A phenylalanine with acidic neighbors lies on a helix of our target, a putative Fis-like DNA-binding protein from Legionellales.

Target sequence: MTTIGNEAGDTTSSLAASVTQSVQKYFTELKGTDPVDLYQFVLEEIETPLFRAVMEHCKYNQSRAAIMLGISRGTLRTKLRRYFDDKYVGTRD

The starting binder is an antibody Fv: VH: EVQLVQSGAEVKKPGSSVKVSCKASGGTFSRRAFSWVRQAPGQGLEWMGVINTDNGRTNYAQKFQGRVTITADESTSTAYMELSSLRSEDTAVYYCARGLPFSESLHSWGQGTLVTVSS VL: NFMLTQPHSVSESPGKTVTISCTRSSGDIELAKVQWYQQRPGSAPTTVIYENNLRSSGVPDRFSGSIDSSSNSASLTISGLKTEDEADYYCQSSVYPGPYLVFGGGTKLTVL

Computed backbone of the complex, before any changes:
């Protein structure tokens, strides 16, 4: 196995492997109890840092970020308000 | 800037109930988590429960199960916490705090509401 | 459930560095995020660190957070201590996956 940058008991080099390992650890920690809302939980755990990183890279330029992400600017603004309130969309009350 | 403004201090007799309000402004109310956290005099922070305004689902700490009810009114952007069968050890400052759904972090805190339970 | 254990109190002189520990009793600390709250006397808590190491808006960069997987613990480090840093500090994590939050017992920081 080849790894880059991870030491969590196994070596992993990919985003996909990191998600798999985190979810498998979730199940182990729950000791047979089934989680609820797992899809939405994992989605928001991934999207929050993704949008933060892209917005910081684009220096808060929503149009550039939307193109990089491959989503509409409207979709991007909805998600930015959901995760960060007004931080990246710039409008106050 | 999200602001959480709570209702005023209350003095209650043992055996009664109290309902504290928490009005949110300057941010979204829907699709959020509103937790209630209390602090007895000279003591630490104690999580009581949460409501997810996405679906109305509540979760309560075991210690308060059966005595606490957390609700939300989206039309007024207000969350509520009601604690019943009050005893003197329920004397505390009660805080509301706002985070994301499924949130592990509390990002905005209300100013606190002192509830005093005395004979 | 699990517990988060903090030292009851810590003290240090102005200008120095203090580290406040937060040890998780069960479950892997890396699978949930750790937050740190500051509470000055008579005031509501405020969030200083969230998601292990991110500073809240307005928090000076002399506040930092970290995770140590080998000891199953988190740390809040405050360098260049100032008298206004004197406060109670609480760590917080969650039952995984949240919504169940757990606070540490709190640490009183005294700046001598």
């Amino acid at each position: 196995m080849t790894t880059i940058g991870n030491e969590a008991g196994d070596t992993t080099s990919s985003l996909a492997a990191s998600v798999t390992q985190s979810v498998q650890k979730y199940f182990t920690e729950l000791k047979g109890t089934d989680p609820v809302d797992l899809y939405q939980f994992v989605l928001e755990e991934i999207e929050t840092p993704l949008f933060r990183a892209v917005m910081e890279h684009c220096k808060y330029n929503q149009s550039r970020a939307a193109i990089m992400l491959g989503i509409s600017r409207g979709t991007l603004r909805t998600k930015l308000r959901r995760y960060f309130d007004d931080k990246y969309v710039g409008t106050r009350d | 800037e999200v602001q959480l403004v709570q209702s005023g201090a209350e003095v209650k007799k043992p055996g009664s109930s109290v309902k504290v309000s928490c009005k949110a402004s300057g941010g979204t109310f829907s699709r959020r988590a509103f937790s209630w956290v209390r602090q007895a005099p000279g003591q630490g922070l104690e999580w009581m429960g949460v409501i997810n305004t996405d679906n109305g689902r509540t979760n309560y700490a075991q210690k308060f199960q059966g005595r606490v009810t957390i609700t939300a009114d989206e039309s007024t952007s207000t969350a509520y916490m009601e604690l019943s069968s009050l005893r003197s050890e329920d004397t505390a400052v009660y805080y509301c705090a706002r985070g994301l759904p499924f949130s592990e972090s509390l990002h905005s805190w209300g100013q606190g509401t002192l509830v005093t339970v005395s004979s | 459930n699990f517990m988060l254990t903090q030292p009851h109190s810590v003290s240090e002189s102005p200008g120095k560095t203090v580290t406040i520990s937060c040890t998780r009793s069960s479950g892997d600390i890396e699978l949930a995020k750790v937050q740190w709250y500051q509470q000055r006397p008579g005031s509501a808590p405020t969030t200083v660190i969230y998601e292990n190491n991110l500073r809240s808006s307005g928090v000076p960069d002399r506040f930092s957070g970290s995770i140590d997987s080998s000891s199953n613990s988190a740390s809040l480090t405050i360098s260049g201590l100032k008298t206004e840093d004197e406060a109670d500090y609480y760590c917080q994590s969650s039952v995984y996956p949240g919504p169940y939050l757990v606070f540490g017992g709190g640490t009183k920081l005294t700046v001598l």

Every structure and outcome here is computed, and no affinity has been measured. Numbering runs sequentially along each chain, and residues named without a heavy-chain or light-chain label, like that phenylalanine, Phe41, are the target's.

We begin with light-chain G27R and D28N. The glycine grazes Glu29, while the aspartate pairs with Lys25 and makes a backbone hydrogen bond to Glu29. As a result of these substitutions, much predicted affinity is lost. No reliable pose emerges, though adding positive charge near Lys25 is a plausible cause.

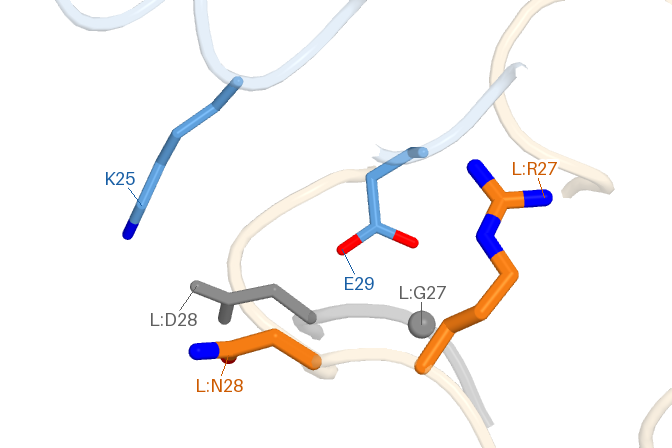
Light-chain D28N and G27R overlaid on the earlier pose, with old side chains gray, new ones orange, and target Lys25 and Glu29 blue. Each close-up shows one of several predicted models, with close polar atoms joined by dashes; the text goes by what most predictions agree on, which may be fewer bonds.

Next come heavy-chain R32Q and light-chain D28H and Y96L. The arginine hydrogen-bonds to the Arg81 and Arg82 backbone and pairs with Asp85; the aspartate pairs with Lys25, and the tyrosine lies against Tyr26 and Phe41. The model says this set weakens the interface. The pose is uncertain, so the blame cannot be divided.

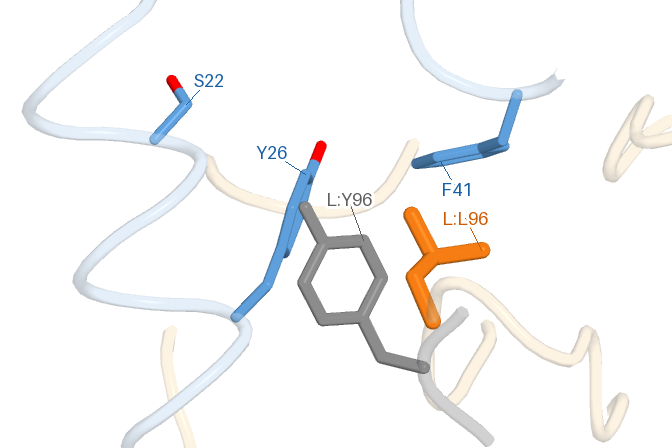
Light-chain Y96L beside target Tyr26 and Phe41.

Heavy-chain R32E and R57Y replace the partners of Asp85 and Asp37. With both in place, the modelled binder appears to fall far short of the start. It has no dependable pose, but probably forfeits both salt bridges.

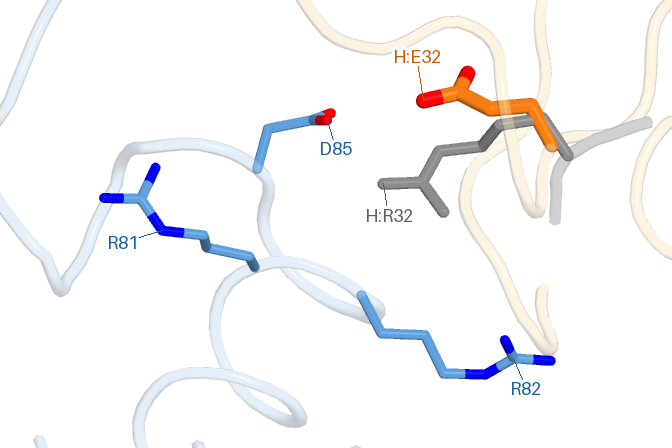
Heavy-chain R32E overlaid on the earlier pose, near target Arg81, Arg82 and Asp85.

Heavy-chain R32K changes that Asp85 partner again, and light-chain Y50T replaces a framework tyrosine brushing Arg52. Computationally, this variant binds comparably to the start, which we keep. The lysine still reaches Asp85 and the Arg82 backbone, suggesting that either base can serve. The threonine makes no lasting contact.

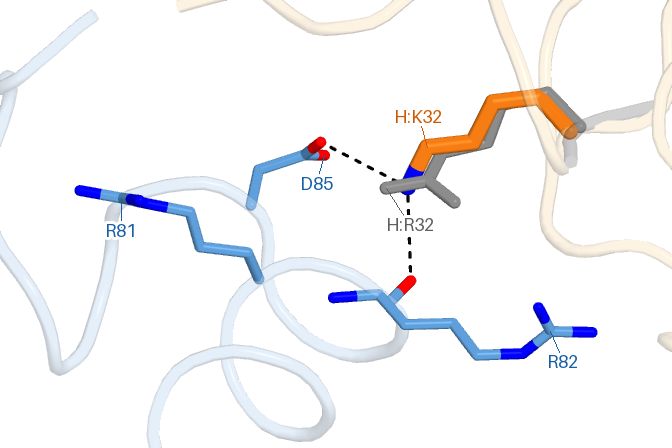
Heavy-chain R32K with target Arg81, Arg82 and Asp85.

Heavy-chain L100P alters a leucine resting on Tyr83, and light-chain Y96F removes the hydroxyl from the ring against Tyr26 and Phe41. Predicted engagement intensifies greatly, making this the best design so far. The phenylalanine keeps both aromatic partners and adds Glu45. The proline only skims the target, but neighboring heavy-chain Pro101 now meets Arg82. A stiffer loop or a better-seated ring could be responsible.

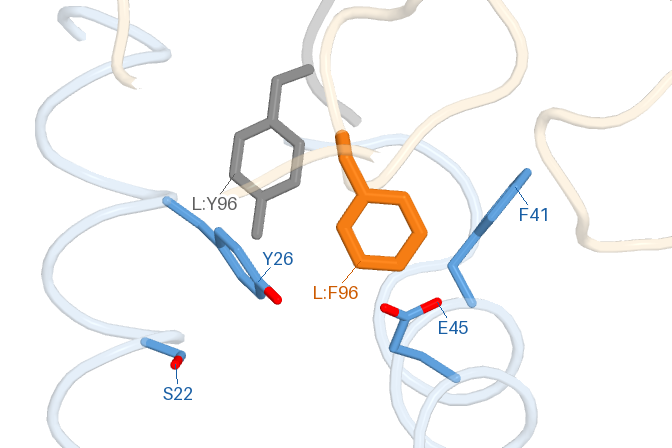
Light-chain Y96F among target Tyr26, Phe41 and Glu45.

On that background, heavy-chain R32K, at the Asp85 contact, joins light-chain G98I, at a glycine just reaching Val36 and Phe41. Together they tighten predicted binding and are carried forward. The lysine retains the polar contacts, and the isoleucine settles against Leu30 and Pro35. Since the earlier lysine variant was neutral, this hydrophobic packing seems the likelier cause.

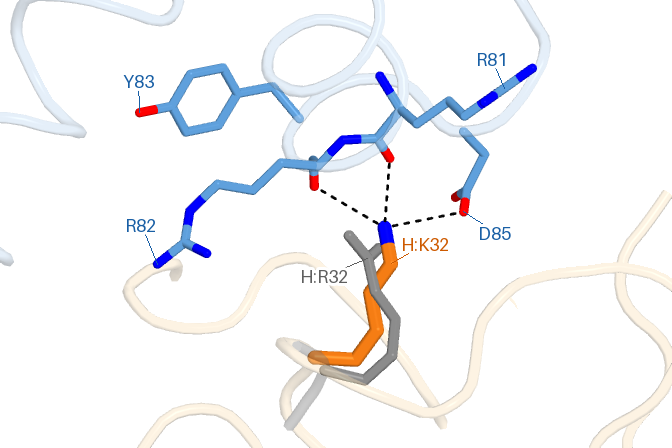
Heavy-chain R32K near target Arg81, Arg82, Tyr83 and Asp85.

Heavy-chain R31D, K32R and F102Y change an arginine close to Arg82, the lysine on Asp85, and a ring spanning Asp37, Gln40, Phe41 and Glu44. Predicted affinity is gained, and all three stay. The aspartate hardly reaches Arg82 but presumably relieves repulsion. The restored arginine leans on Arg82, and the tyrosine keeps the ring's contacts except Asp37.

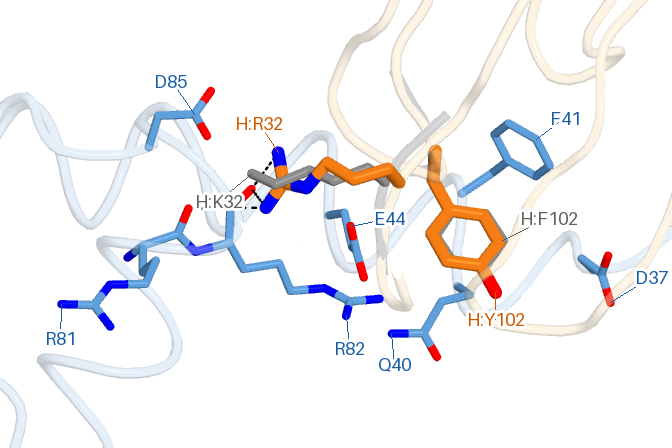
Heavy-chain F102Y and K32R with target Gln40, Phe41, Glu44, Arg82 and Asp85.

Heavy-chain N55Y and R98N replace a hydrogen-bond partner of Asp37 and a salt-bridge partner of Asp85, while light-chain F96H changes the ring on Tyr26, Phe41 and Glu45. The model says the interface is much weaker. Histidine keeps those neighbors and hydrogen-bonds to Tyr26, but neither new heavy-chain residue holds the target, which may explain the drop.

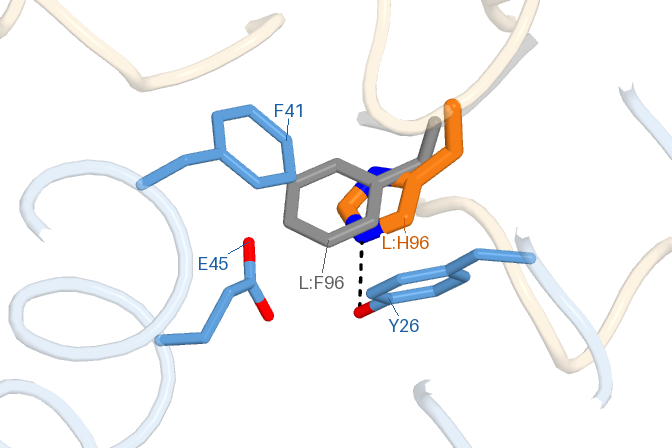
Light-chain F96H among target Tyr26, Phe41 and Glu45.

Heavy-chain R32E and D54K reverse the charges paired with Asp85 and Arg82, and heavy-chain Y102L removes the ring over Gln40, Phe41 and Glu44. In the prediction, this binder badly underperforms the best design so far. Its placement is unresolved, but both salt bridges would be expected to become repulsions.

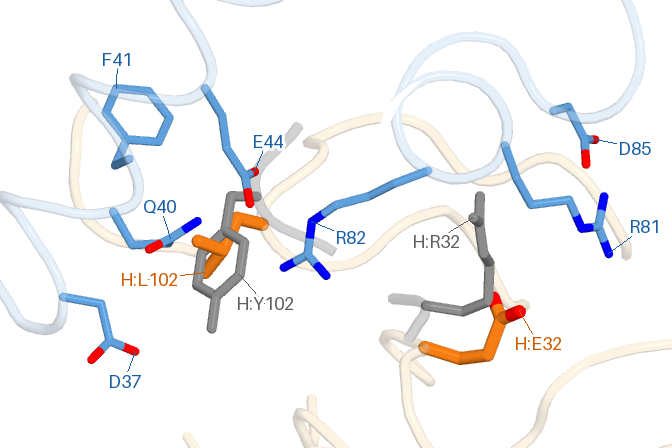
Heavy-chain Y102L and R32E with target Phe41, Glu44, Arg82 and Asp85.

Heavy-chain R98H and light-chain K33V replace bases paired with Asp85 and Glu45. Computationally, the variant binds far less favorably. Both bridges vanish, and a new hydrogen bond from heavy-chain His107 to Asp85 apparently cannot compensate.

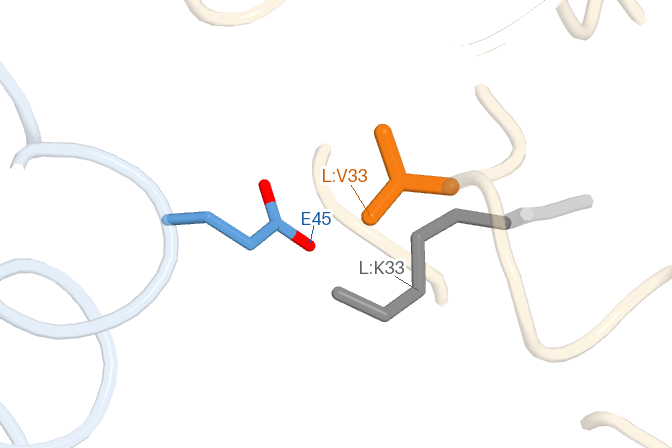
Light-chain K33V beside target Glu45.

Heavy-chain R32D comes with light-chain L54I and F96W, changing an Asp85 partner, a leucine grazing Arg52, and the ring on Tyr26, Phe41 and Glu45. Modelled engagement wanes sharply. Without a trustworthy pose, I can only suspect repulsion from Asp85 or crowding by the tryptophan.

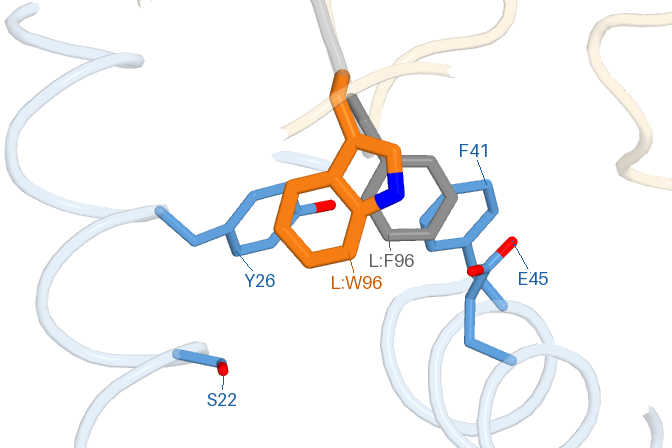
Light-chain F96W with target Tyr26, Phe41 and Glu45.

Heavy-chain R32K, D54E and P101A all alter contacts with Arg82: a backbone hydrogen bond, a salt bridge and packing, respectively. Introduced into the best design so far, they tighten predicted binding, and this variant takes over. The lysine holds only the Arg81 backbone, the glutamate keeps the bridge despite approaching Glu44, and the alanine lets go. Heavy-chain Val2, Asp31 and Pro100 gain packing against Asp85, Arg82 and Tyr83, respectively, so the benefit may come from the chain resettling.

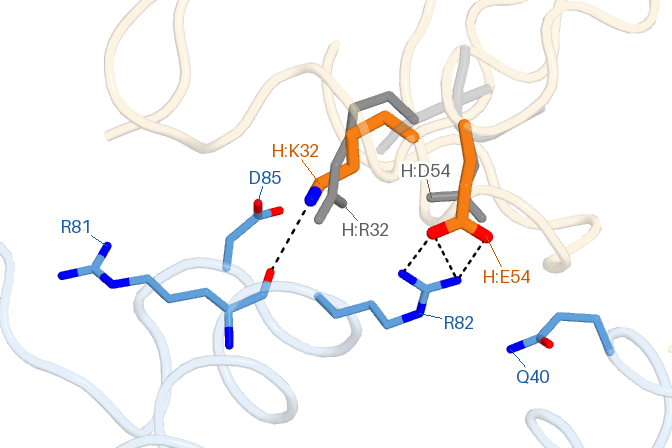
Heavy-chain R32K and D54E near target Gln40, Arg81, Arg82 and Asp85.

Light-chain K33P, P97N and I98G replace the lysine on Glu45, the proline on Tyr26, Leu38 and Phe41, and the isoleucine on Leu30 and Pro35. As a result, predicted affinity falls steeply. The salt bridge goes, the asparagine shifts to Leu30, and the glycine makes no stable contact. New backbone hydrogen bonds elsewhere seem a poor exchange.

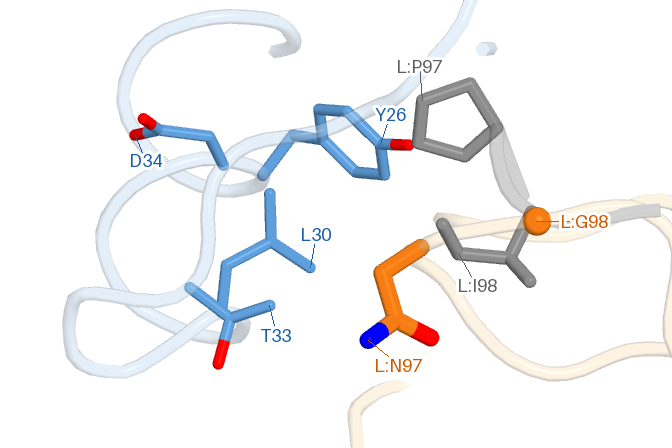
Light-chain P97N and I98G near target Tyr26 and Leu30, with the old binder overlaid on the new pose.

Light-chain P97N, at that same proline, now accompanies heavy-chain K32R and E54D, at contacts with Arg81 and Arg82. The model says this greatly weakens the interface. The heavy-chain residues recover their earlier interactions, whereas the asparagine retains only Phe41. Lost nonpolar packing is my main suspect.

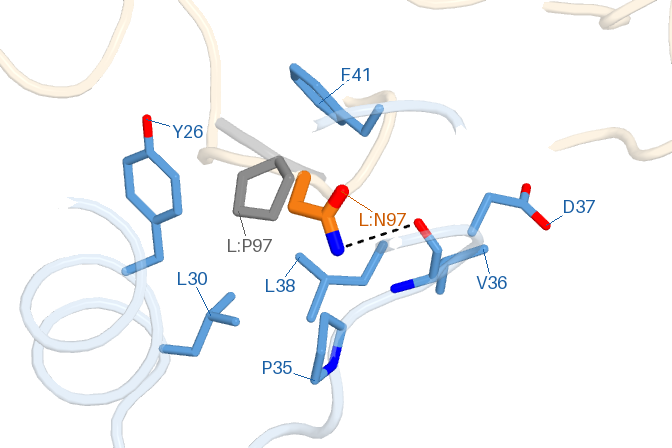
Light-chain P97N among target Tyr26, Leu38 and Phe41.

Heavy-chain K32G removes the side chain bonded to the Arg81 backbone, and light-chain I98R changes the one on Leu30 and Pro35. With these in place, predicted binding trails far behind. The glycine disengages, nearby heavy-chain packing loosens, and the arginine keeps only Leu30, a poor partner for a charge. Either substitution could account for it.

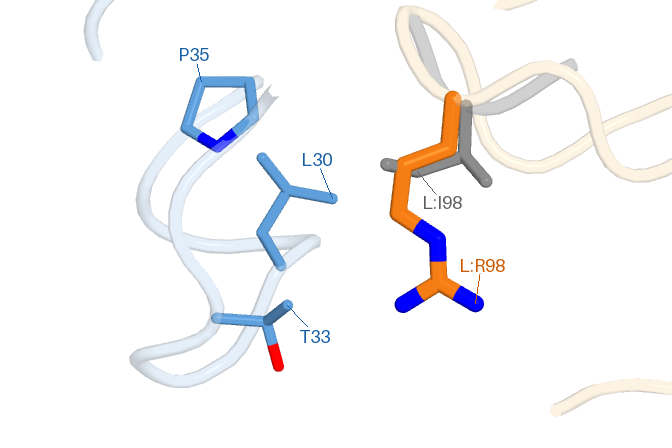
Light-chain I98R beside target Leu30, Thr33 and Pro35.

Heavy-chain P100D replaces the proline on Tyr83, and light-chain G27D the glycine skimming Glu29. Computationally, the variant binds much less favorably. The heavy-chain aspartate still meets Tyr83, and the light-chain one presses against the like-charged Glu29. The cost may lie in trading a rigid, nonpolar ring for a charge, or in that repulsion.

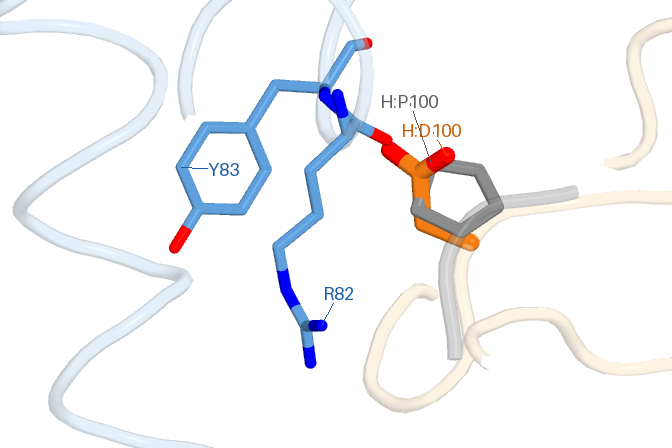
Heavy-chain P100D near target Arg82 and Tyr83.

Light-chain G27E and V95P change residues in glancing contact with Glu29 and Leu30. Predicted engagement is essentially unchanged, and neither is kept. The proline sits clear of the target, the glutamate lies against Glu29, and light-chain Asp28 loses its backbone hydrogen bond. An acid here seems tolerable, which points toward heavy-chain P100D in the preceding variant.

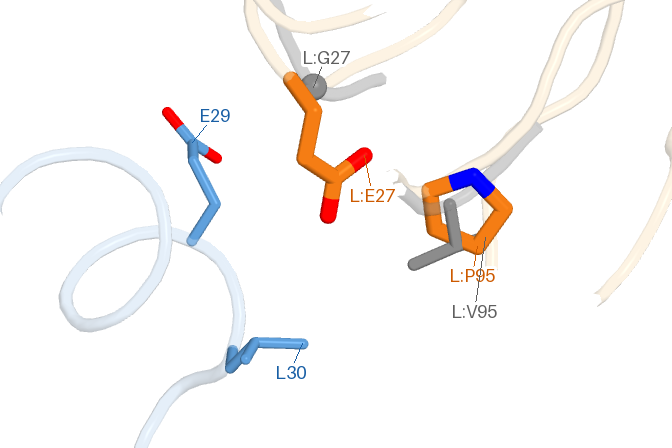
Light-chain G27E and V95P beside target Glu29 and Leu30.

Light-chain G27L and F96E replace the glycine by Glu29 and the ring on Tyr26, Phe41 and Glu45. Built into the best design so far, they loosen predicted binding. The leucine rests on Glu29, while the glutamate loses Tyr26 and brings negative charge toward Glu45, probably the greater liability.

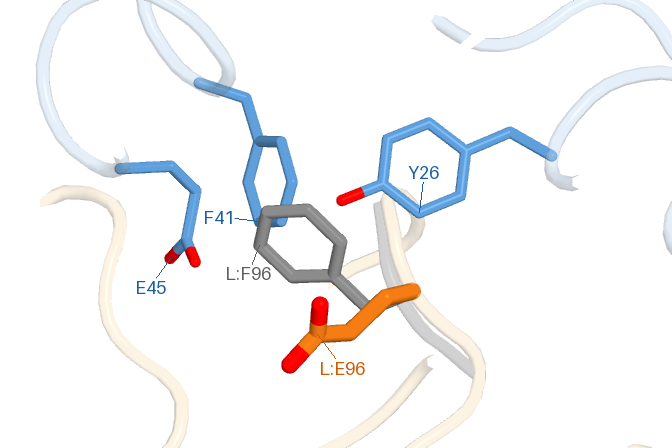
Light-chain F96E among target Tyr26, Phe41 and Glu45.

The best design overall carries heavy-chain R31D, R32K, D54E, L100P, P101A and F102Y, with light-chain Y96F and G98I. Its interface is confidently modelled, and it is predicted to bind far better than the start.

Final sequence: VH: EVQLVQSGAEVKKPGSSVKVSCKASGGTFSDKAFSWVRQAPGQGLEWMGVINTENGRTNYAQKFQGRVTITADESTSTAYMELSSLRSEDTAVYYCARGPAYSESLHSWGQGTLVTVSS VL: NFMLTQPHSVSESPGKTVTISCTRSSGDIELAKVQWYQQRPGSAPTTVIYENNLRSSGVPDRFSGSIDSSSNSASLTISGLKTEDEADYYCQSSVFPIPYLVFGGGTKLTVL

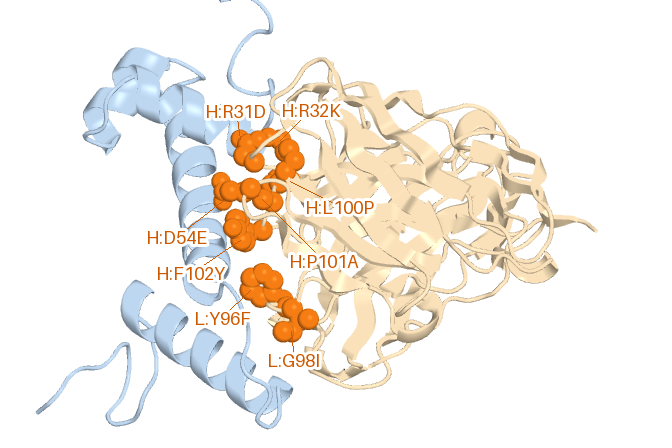
The final complex, with the target pale blue, the binder pale orange, and side chains that differ from the start as orange spheres.

Because substitutions always come in groups, preferences at single positions remain inferences. The predictions favor nonpolar cover for the patch formed by Tyr26, Leu30, Pro35, Leu38 and Phe41, supplied by light-chain Phe96, Pro97 and Ile98. They also favor an aromatic ring at heavy-chain 102 against Phe41, and proline at heavy-chain 100 against Tyr83.

Around this packing, they favor complementary charge: lysine or arginine at heavy-chain 32 by the Arg81 backbone, heavy-chain Arg98 for Asp85, heavy-chain Arg57 for Asp37, light-chain Lys33 for Glu45, and acids at heavy-chain 31 and 54 near Arg82. They argue against acids at heavy-chain 32 or 100, polar replacements at light-chain 96 to 98, and stripping away the bases that face the target's carboxylates.